# Editing a nanobody against a DUF3572 protein

The target is a DUF3572 domain-containing protein from Alphaproteobacteria.

Target sequence: MKAEEAETIAIRALAFIASDPEALNGFLRMTGIAPETLAPRAGDPEILGGVLDFLLGNESRLLAFSESEGLDPRLPAAARRALPGADIGDEWSGA

Starting nanobody, numbered sequentially along the chain: EVQLVESGGGVVQPGGSLRLSCVASRISRRNPLYAWYRQTPGNQRDWLATIILDGVTFYADSVKGRFTVSRDNAKNTVYLQMNSLRPEDTALYYCRDLTRDYWGQGTLVTVSS

Backbone model:
Amino acid sequence: MKAEEAETIAIRALAFIASDPEALNGFLRMTGIAPETLAPRAGDPEILGGVLDFLLGNESRLLAFSESEGLDPRLPAAARRALPGADIGDEWSGA
Amino acid sequence: EVQLVESGGGVVQPGGSLRLSCVASRISRRNPLYAWYRQTPGNQRDWLATIILDGVTFYADSVKGRFTVSRDNAKNTVYLQMNSLRPEDTALYYCRDLTRDYWGQGTLVTVSS
């Protein structure tokens, strides 16, 4: 998957999450990102990668997103792998 | 490559309104993220508003309720509607493509009696 395709999927995922207050709050709690920090940096690859991580961590939400976008449910995971931080060890896992 | 051109700035009285426009010149841009910023001399650029796709929007507290960001995808144009303007809104206003980190040249808004 090309980086531009991955970005597009991640941006649509961000819009999906941001349109649902419960999902948005869950994302902000998971990442520790303040709302005023998220909005000006929403195009940053690490933010978009985190959006996909949040989505991939909840199968019900992942399927709802994929259905609403008419996407194969496997594409969000492929998009995550095409974005920076796909090794998942950078900030979250430690070692 | 994206080229952004802001327009619509000018002089307006307190309590007045202006609509700023930001035209993106590249049609190949898909699902972009746009934001508006402003800057006064000697200060950092302040974030004002972000629009995701067609209508998911966020605003800084300082402009919430007064400013509205919107988008016309057919024209590749992002708008900032500014109402109830105050002297402290006097600044150079920029649009920014958050996906590629491109900025426009800015458009000057002066709010004075």
């Amino acid at each position: 998957m090309k980086a531009e395709e991955a970005e597009t999927i991640a941006i649509r995922a961000l819009a999906f999450i941001a349109s649902d207050p419960e999902a948005l709050n869950g994302f902000l709690r998971m990442t520790g990102i303040a709302p005023e920090t998220l909005a000006p940096r929403a195009g940053d690859p690490e933010i978009l990668g985190g959006v996909l991580d949040f989505l991939l961590g909840n199968e019900s939400r992942l399927l709802a997103f994929s259905e609403s976008e008419g996407l194969d449910p496997r594409l969000p995971a492929a998009a995550r792998r095409a974005l920076p931080g796909a090794d998942i060890g950078d900030e979250w896992s430690g070692a | 490559e994206v080229q952004l051109v802001e327009s619509g700035g000018g002089v307006v009285q307190p309590g007045g309104s202006l609509r700023l426009s930001c035209v993106a010149s590249r049609i190949s841009r898909r699902n972009p993220l746009y934001a508006w910023y402003r800057q006064t001399p000697g200060n950092q650029r302040d974030w004002l508003a972000t629009i995701i796709l067609d209508g998911v929007t966020f605003y800084a507290d300082s402009v919430k309720g007064r400013f509205t960001v919107s988008r016309d995808n057919a024209k590749n144009t992002v708008y900032l509607q500014m109402n109830s303007l105050r002297p402290e809104d006097t600044a150079l206003y920029y649009c920014r493509d958050l996906t590629r980190d491109y900025w426009g040249q800015g458009t000057l808004v002066t709010v004075s009696s």

Every structure and every effect described here comes from a computed model of the interface, not from measurement.

## 1. L98S and R100N

With the starting nanobody as the parent, what do the CDR3 edits L98S and R100N do?

They are predicted to diminish binding greatly. The parent's L98 rests on target P40, and its R100 forms salt bridges with target E4 and E7. The mutant cannot be placed reliably on the target. Losing a nonpolar contact and a complementary charge could explain this, though the edits cannot be judged separately.

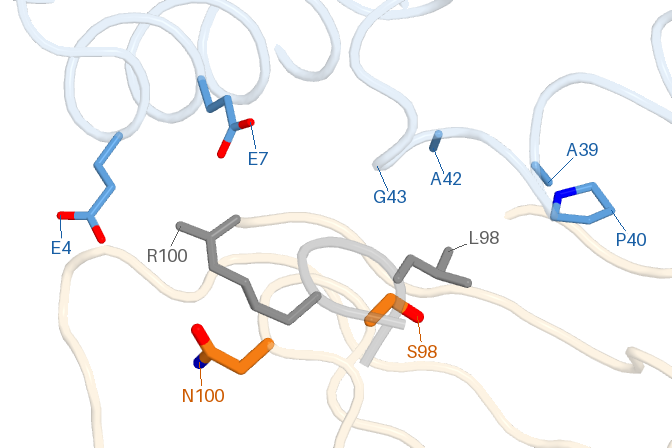
L98S and R100N near target E4, E7 and P40, with old side chains in gray, new ones in orange and target residues in blue. Throughout, dashed lines are the polar contacts of just the one model drawn; the description keeps to bonds found in a majority of the models.

## 2. N31K and L53I

How does the parent respond to N31K in CDR1 with L53I in CDR2?

The pair is computed to be unfavorable. Binder N31 touches target T8 and hydrogen-bonds to target R12, while binder L53 lies against target R12 and A15. The mutant's binding geometry is uncertain. Lysine may be repelled by the arginine, or isoleucine's earlier branch may fit the helix less well.

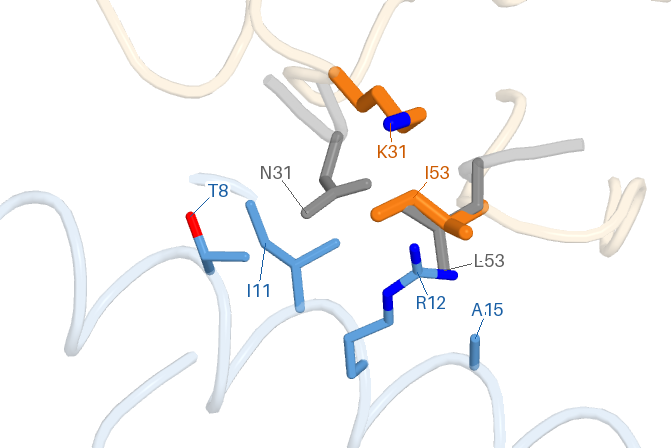
N31K and L53I beside target T8, I11, R12 and A15.

## 3. L53S and V56I

What follows from L53S and V56I, both in CDR2?

Predicted binding is sharply diminished. In the parent, L53 covers target R12 and A15, and binder V56 meets target A18. No dependable complex emerges for the mutant. Serine offers little nonpolar surface to cover the helix, a plausible cost, but the bulkier isoleucine may also contribute.

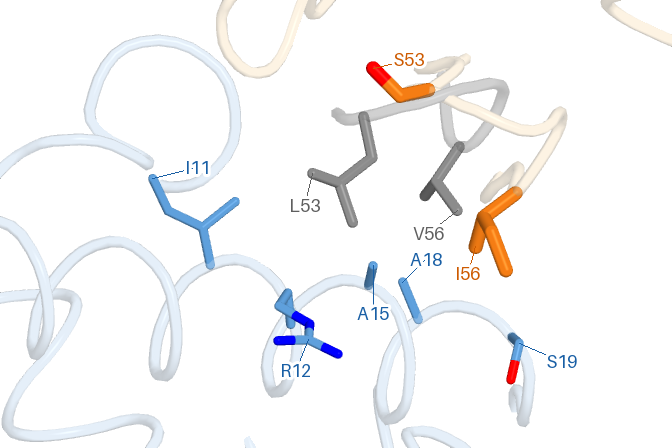
L53S and V56I along target R12, A15 and A18.

## 4. L98Q

What is the effect of L98Q alone in CDR3?

It is predicted to boost binding. Leucine can only lean on target P40, whereas glutamine keeps that contact and adds hydrogen bonds to the backbone of target A39 and P40. An amide on a long side chain seems well suited to the exposed backbone at this helix end. The gain comes even though binder T50 loses hold of target A39 and binder F58 leaves target L24. This mutant becomes the parent.

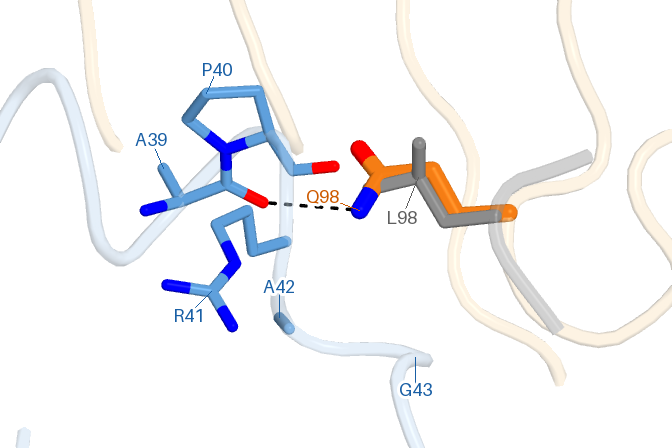
L98Q beside the target stretch from A39 to G43.

## 5. L33I and T99V

How do L33I in CDR1 and T99V in CDR3 fare together?

The combination is computed to be favorable. Binder I33 touches target I11 and A42, as leucine did, and binder V99 settles against target E7, which threonine only grazed. Elsewhere, binder T50 regains its hydrogen bond to the target backbone at A39, and binder Q98 gains one to the backbone of target A42. The nanobody may sit better as a whole, though neither edit can take sole credit. Both are carried forward.

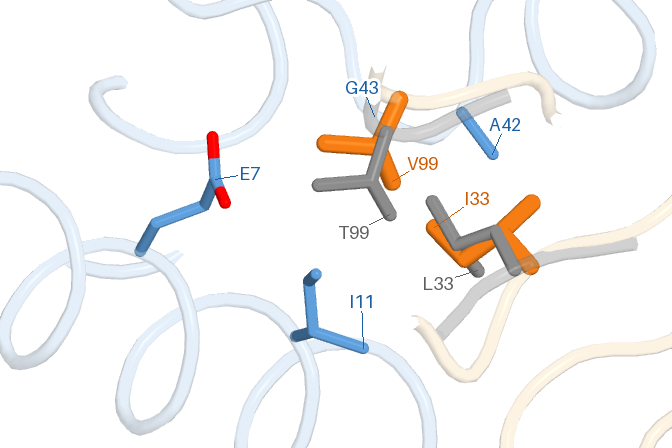
L33I and T99V with target E7, I11 and A42.

## 6. T50P

What happens when CDR2 receives T50P?

This edit is predicted to diminish binding severely. Binder T50 hydrogen-bonds to the backbone of target A39; proline touches that residue but cannot donate a hydrogen bond. New contacts from binder V56 to target A18 and S19, and from binder F58 to target L24, do not compensate. The missing bond probably matters, and proline may also strain the binder's strand.

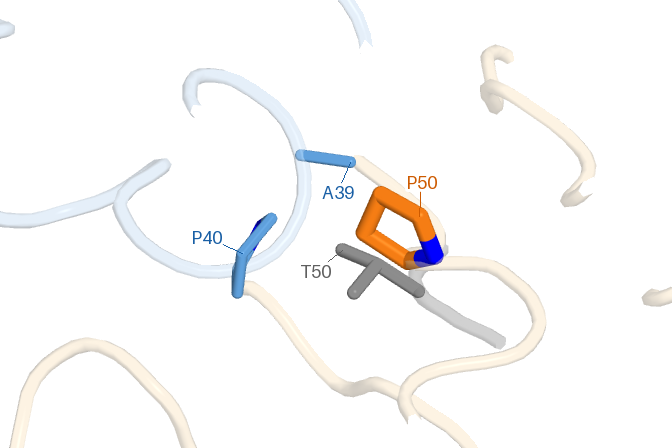
T50P next to target A39 and P40.

## 7. I33T and T50D

What comes of pairing I33T in CDR1 with T50D in CDR2?

The result is computed to be highly unfavorable. The parent's I33 contacts target I11 and A42, and its T50 bonds to the backbone of target A39. The mutant has no trustworthy placement. Threonine reduces the nonpolar surface, and a charged aspartate cannot donate a hydrogen bond to a backbone carbonyl, so either edit could be responsible.

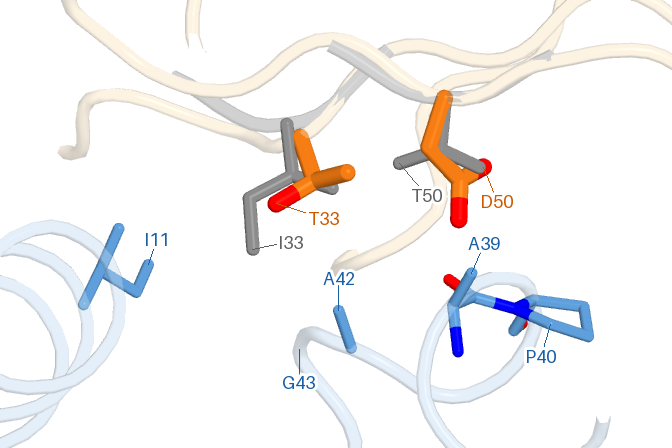
I33T and T50D laid onto the parent's pose, near target I11, A39 and A42.

## 8. T50S and I52M

How does binding change with T50S and I52M in CDR2?

A large loss is predicted. The parent uses T50 to bond to the target backbone at A39 and I52 to cover target L14 and A15. The mutant's contacts cannot be assigned with confidence. Serine retains a hydroxyl, so the cost may lie in losing threonine's methyl group, in exchanging a branched isoleucine for a flexible methionine, or in both.

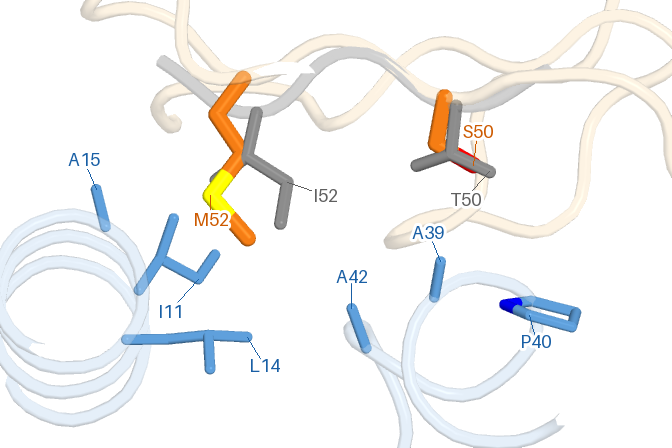
T50S and I52M facing target L14, A15 and A39.

## 9. V99P

What does V99P do in CDR3?

It is computed to be unfavorable. Binder V99 presses against target E7, while proline only brushes target E7 and I11. Looser contact may account for the decline, as may proline's restriction of the loop between binder Q98 and R100.

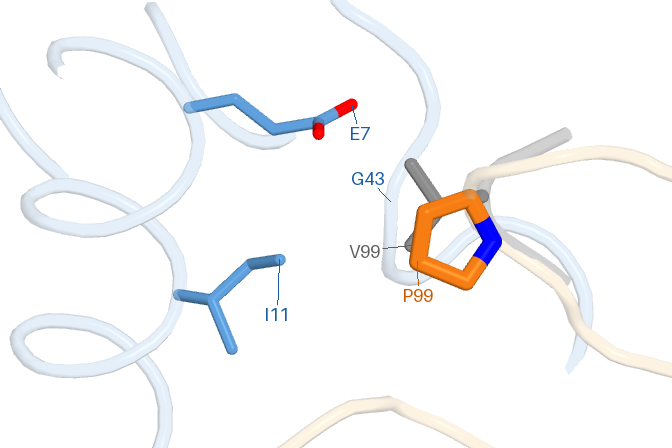
V99P near target E7, I11 and G43.

## 10. I33V and F58L

Where do I33V in CDR1 and F58L in CDR2 take the design?

Together they are predicted to diminish binding greatly. Binder V33 still reaches target I11 and A42. Binder F58 spans target A18 and A39, but leucine retains only A39. Losing the ring that bridges these parts of the target is a likely cost, although the smaller valine may also fill its space less well.

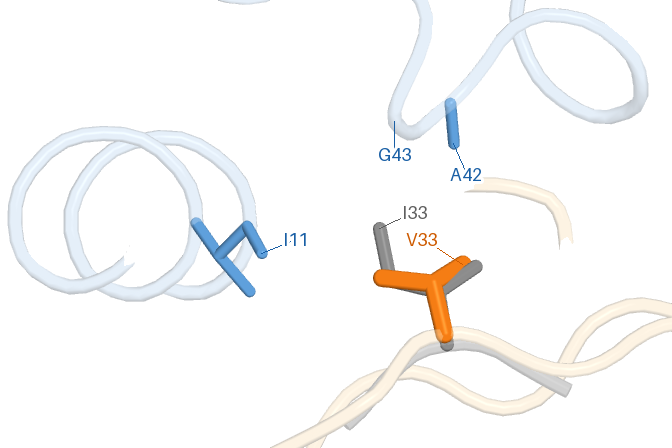
I33V with target I11, A42 and G43.

## 11. P32L and G55R

What results from P32L in CDR1 together with G55R in CDR2?

These edits are predicted to boost binding. Neither original residue touches the target consistently. Binder L32 now lies on target T8 and I11, and binder R55 forms a salt bridge with target E69, despite approaching the like-charged target R12. Added nonpolar contact and charge pairing could each help, and their shares are unknown. The parent now includes both edits.

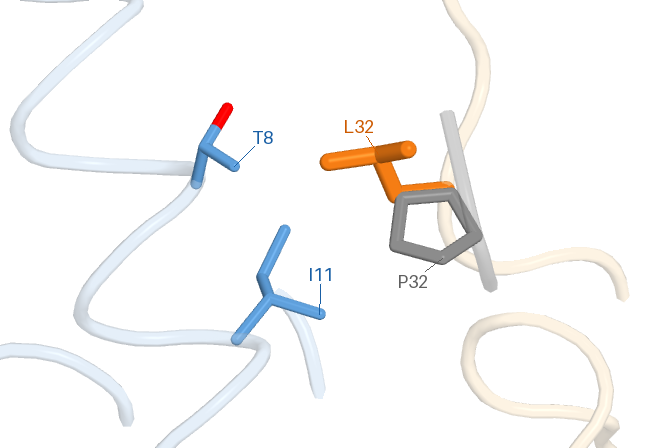
P32L beside target T8 and I11.

## 12. T50L and V99Q

How does a mutant with T50L in CDR2 and V99Q in CDR3 compare with the parent?

The change is computed to be unfavorable. Binder L50 contacts target A39 and A42 but lacks threonine's hydrogen bond to the A39 backbone. Binder Q99 rests on target I11, whereas valine in this parent only skims target E7 and I11. Binder F58 also trades target A39 for L24. The new packing may not repay the lost bond, though the glutamine could carry its own cost.

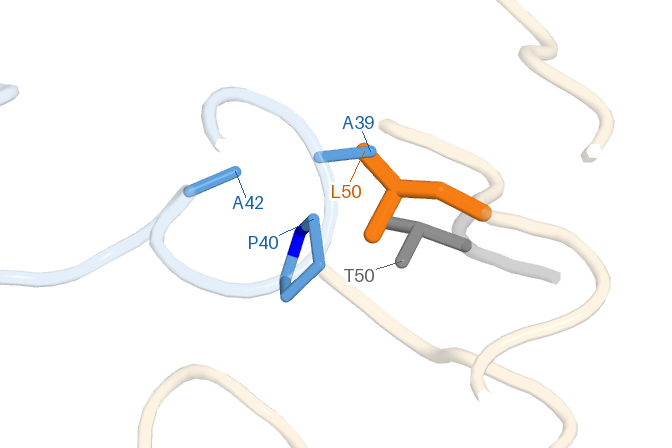
T50L among target A39, P40 and A42.

## 13. L53G and V99T

What is expected of L53G in CDR2 combined with V99T in CDR3?

Modelled binding is much diminished. The parent's L53 lies across target I11 and R12, and glycine keeps no lasting contact. Binder T99 does touch target I11. However, binder L32 leaves target T8, binder F58 leaves target A18, and binder R96 loses its hydrogen bond to the backbone of target P40. Removing the leucine may loosen the wider interface, but its effect is not isolated.

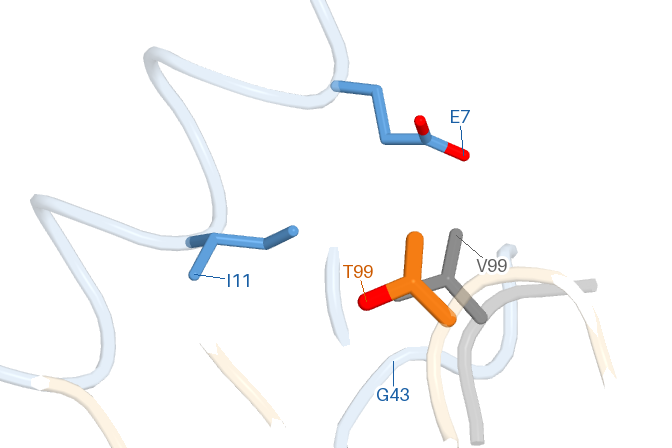
V99T near target E7, I11 and G43.

## 14. T50H

How does the single CDR2 edit T50H turn out?

It is computed to be strongly unfavorable. Binder T50 both touches target A39 and bonds to its backbone, and with histidine no convincing bound arrangement appears. Histidine can form hydrogen bonds too, but its ring is probably too large to do so from the same spot.

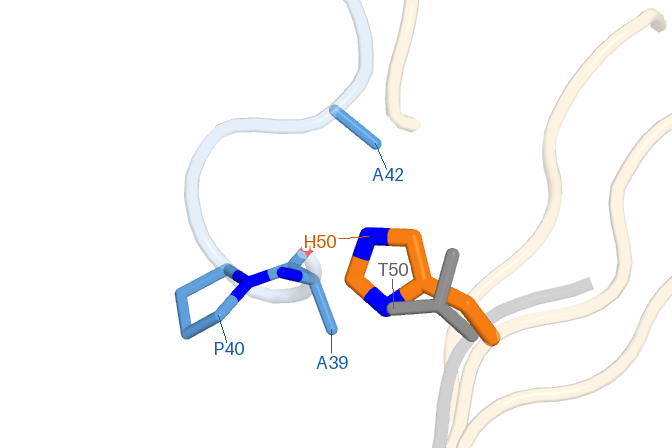
T50H with target A39, P40 and A42.

## 15. I52R

What does I52R in CDR2 do by itself?

This edit is predicted to diminish binding drastically. Binder I52 sits on target L14 and A15, and the mutant's position on the target is unresolved. That nonpolar patch presumably offers a long, charged arginine neither room nor an acidic partner, and the nearby target R12 may repel it.

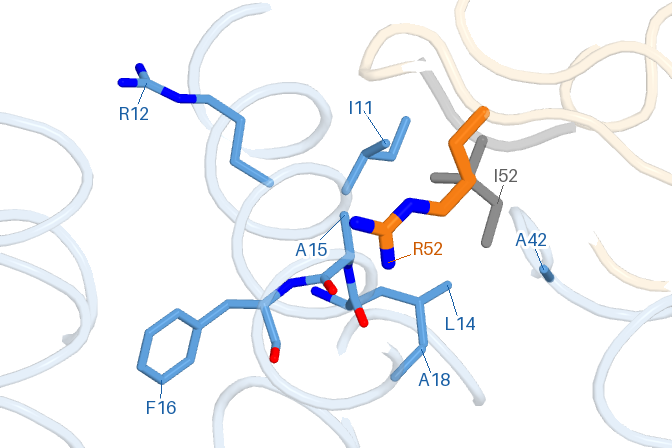
I52R laid onto the parent's pose, near target R12, L14 and A15.

## 16. I33M and Q98M

What happens with I33M in CDR1 and Q98M in CDR3?

The pair is computed to be unfavorable. Binder M33 keeps target I11 and A42 and adds G43. Binder M98 lies along target P40, R41 and A42, but gives up glutamine's hydrogen bonds to the target backbone at A39 and A42. Binder R30 gains a hydrogen bond to target T8. Broader contact seems a poor substitute for glutamine's backbone bonds, though the flexibility of binder M33 may also count.

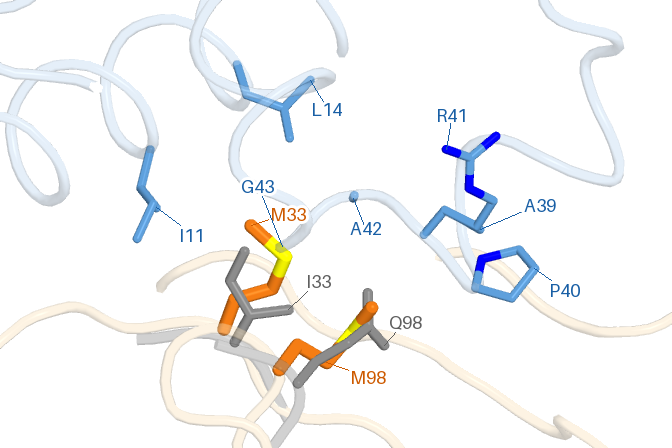
I33M and Q98M with target I11 and the stretch from A39 to G43.

## 17. I33N

How does I33N alone in CDR1 affect the parent?

It is predicted to diminish binding. Isoleucine's nonpolar contact with target I11 and A42 gives way to a hydrogen bond to the A42 backbone. Binder Q98 meanwhile shifts a backbone bond from target A42 to P40 and stops packing against that proline. A new hydrogen bond apparently does not repay the lost packing here, and it may displace a neighbor's bond.

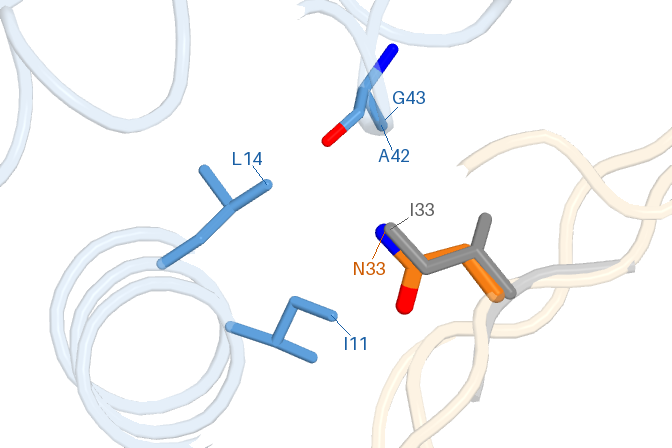
I33N amid target I11, L14, A42 and G43.

## 18. L32I and R55F

What do L32I in CDR1 and R55F in CDR2 bring?

They are computed to be unfavorable. Binder I32 keeps target I11 but loses T8. Binder F55 only grazes target A15 and S19, shedding both arginine's salt bridge with target E69 and its like-charge approach to target R12. Binder L53 also slips off target I11. The lost salt bridge and the thinner packing are both plausible causes, and the parent is retained.

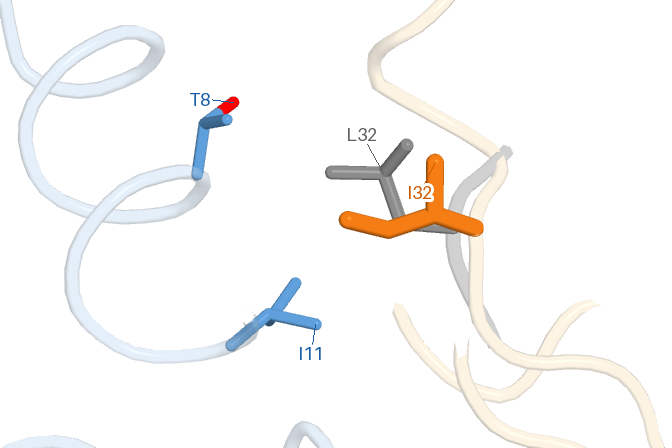
L32I beside target T8 and I11.

## What this target wants from a binder

The best design is mutant 11, which carries P32L, L33I, G55R, L98Q and T99V. Together these edits are predicted to boost binding greatly over the starting nanobody, and the complex is modelled with confidence.

Final sequence: EVQLVESGGGVVQPGGSLRLSCVASRISRRNLIYAWYRQTPGNQRDWLATIILDRVTFYADSVKGRFTVSRDNAKNTVYLQMNSLRPEDTALYYCRDQVRDYWGQGTLVTVSS

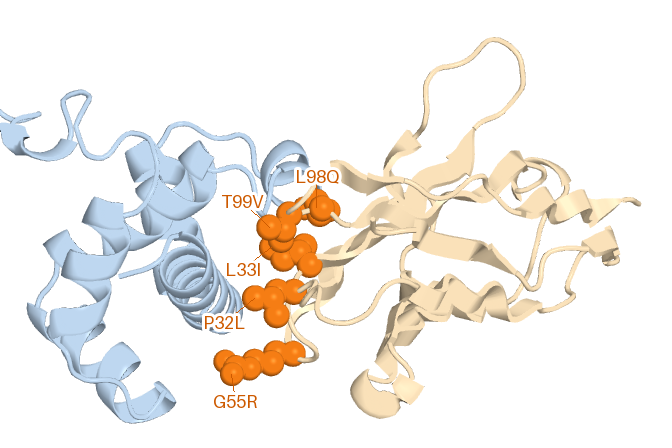
The final complex, with the target in pale blue, the binder in pale orange and side chains that differ from the start as orange spheres.

The predictions favor nonpolar cover along the target helix from T8 to A18, supplied by binder L32, I33, I52, L53, V56 and the aromatic F58. At target A39 to A42, they favor backbone hydrogen bonds from a compact threonine at binder position 50 and a glutamine at 98. Binder R96 also bonds to this backbone, and framework W47 packs alongside. The preferred design meets target acids with arginines, pairing binder R100 with target E4 and E7, and binder R55 with target E69.

The predictions argue against proline or a bulky residue at binder position 50, arginine at 52, a small polar residue at 33 and proline at 99. Shrinking binder L53 or F58, or replacing R55 or R100, also looks costly, although that evidence comes only from paired edits.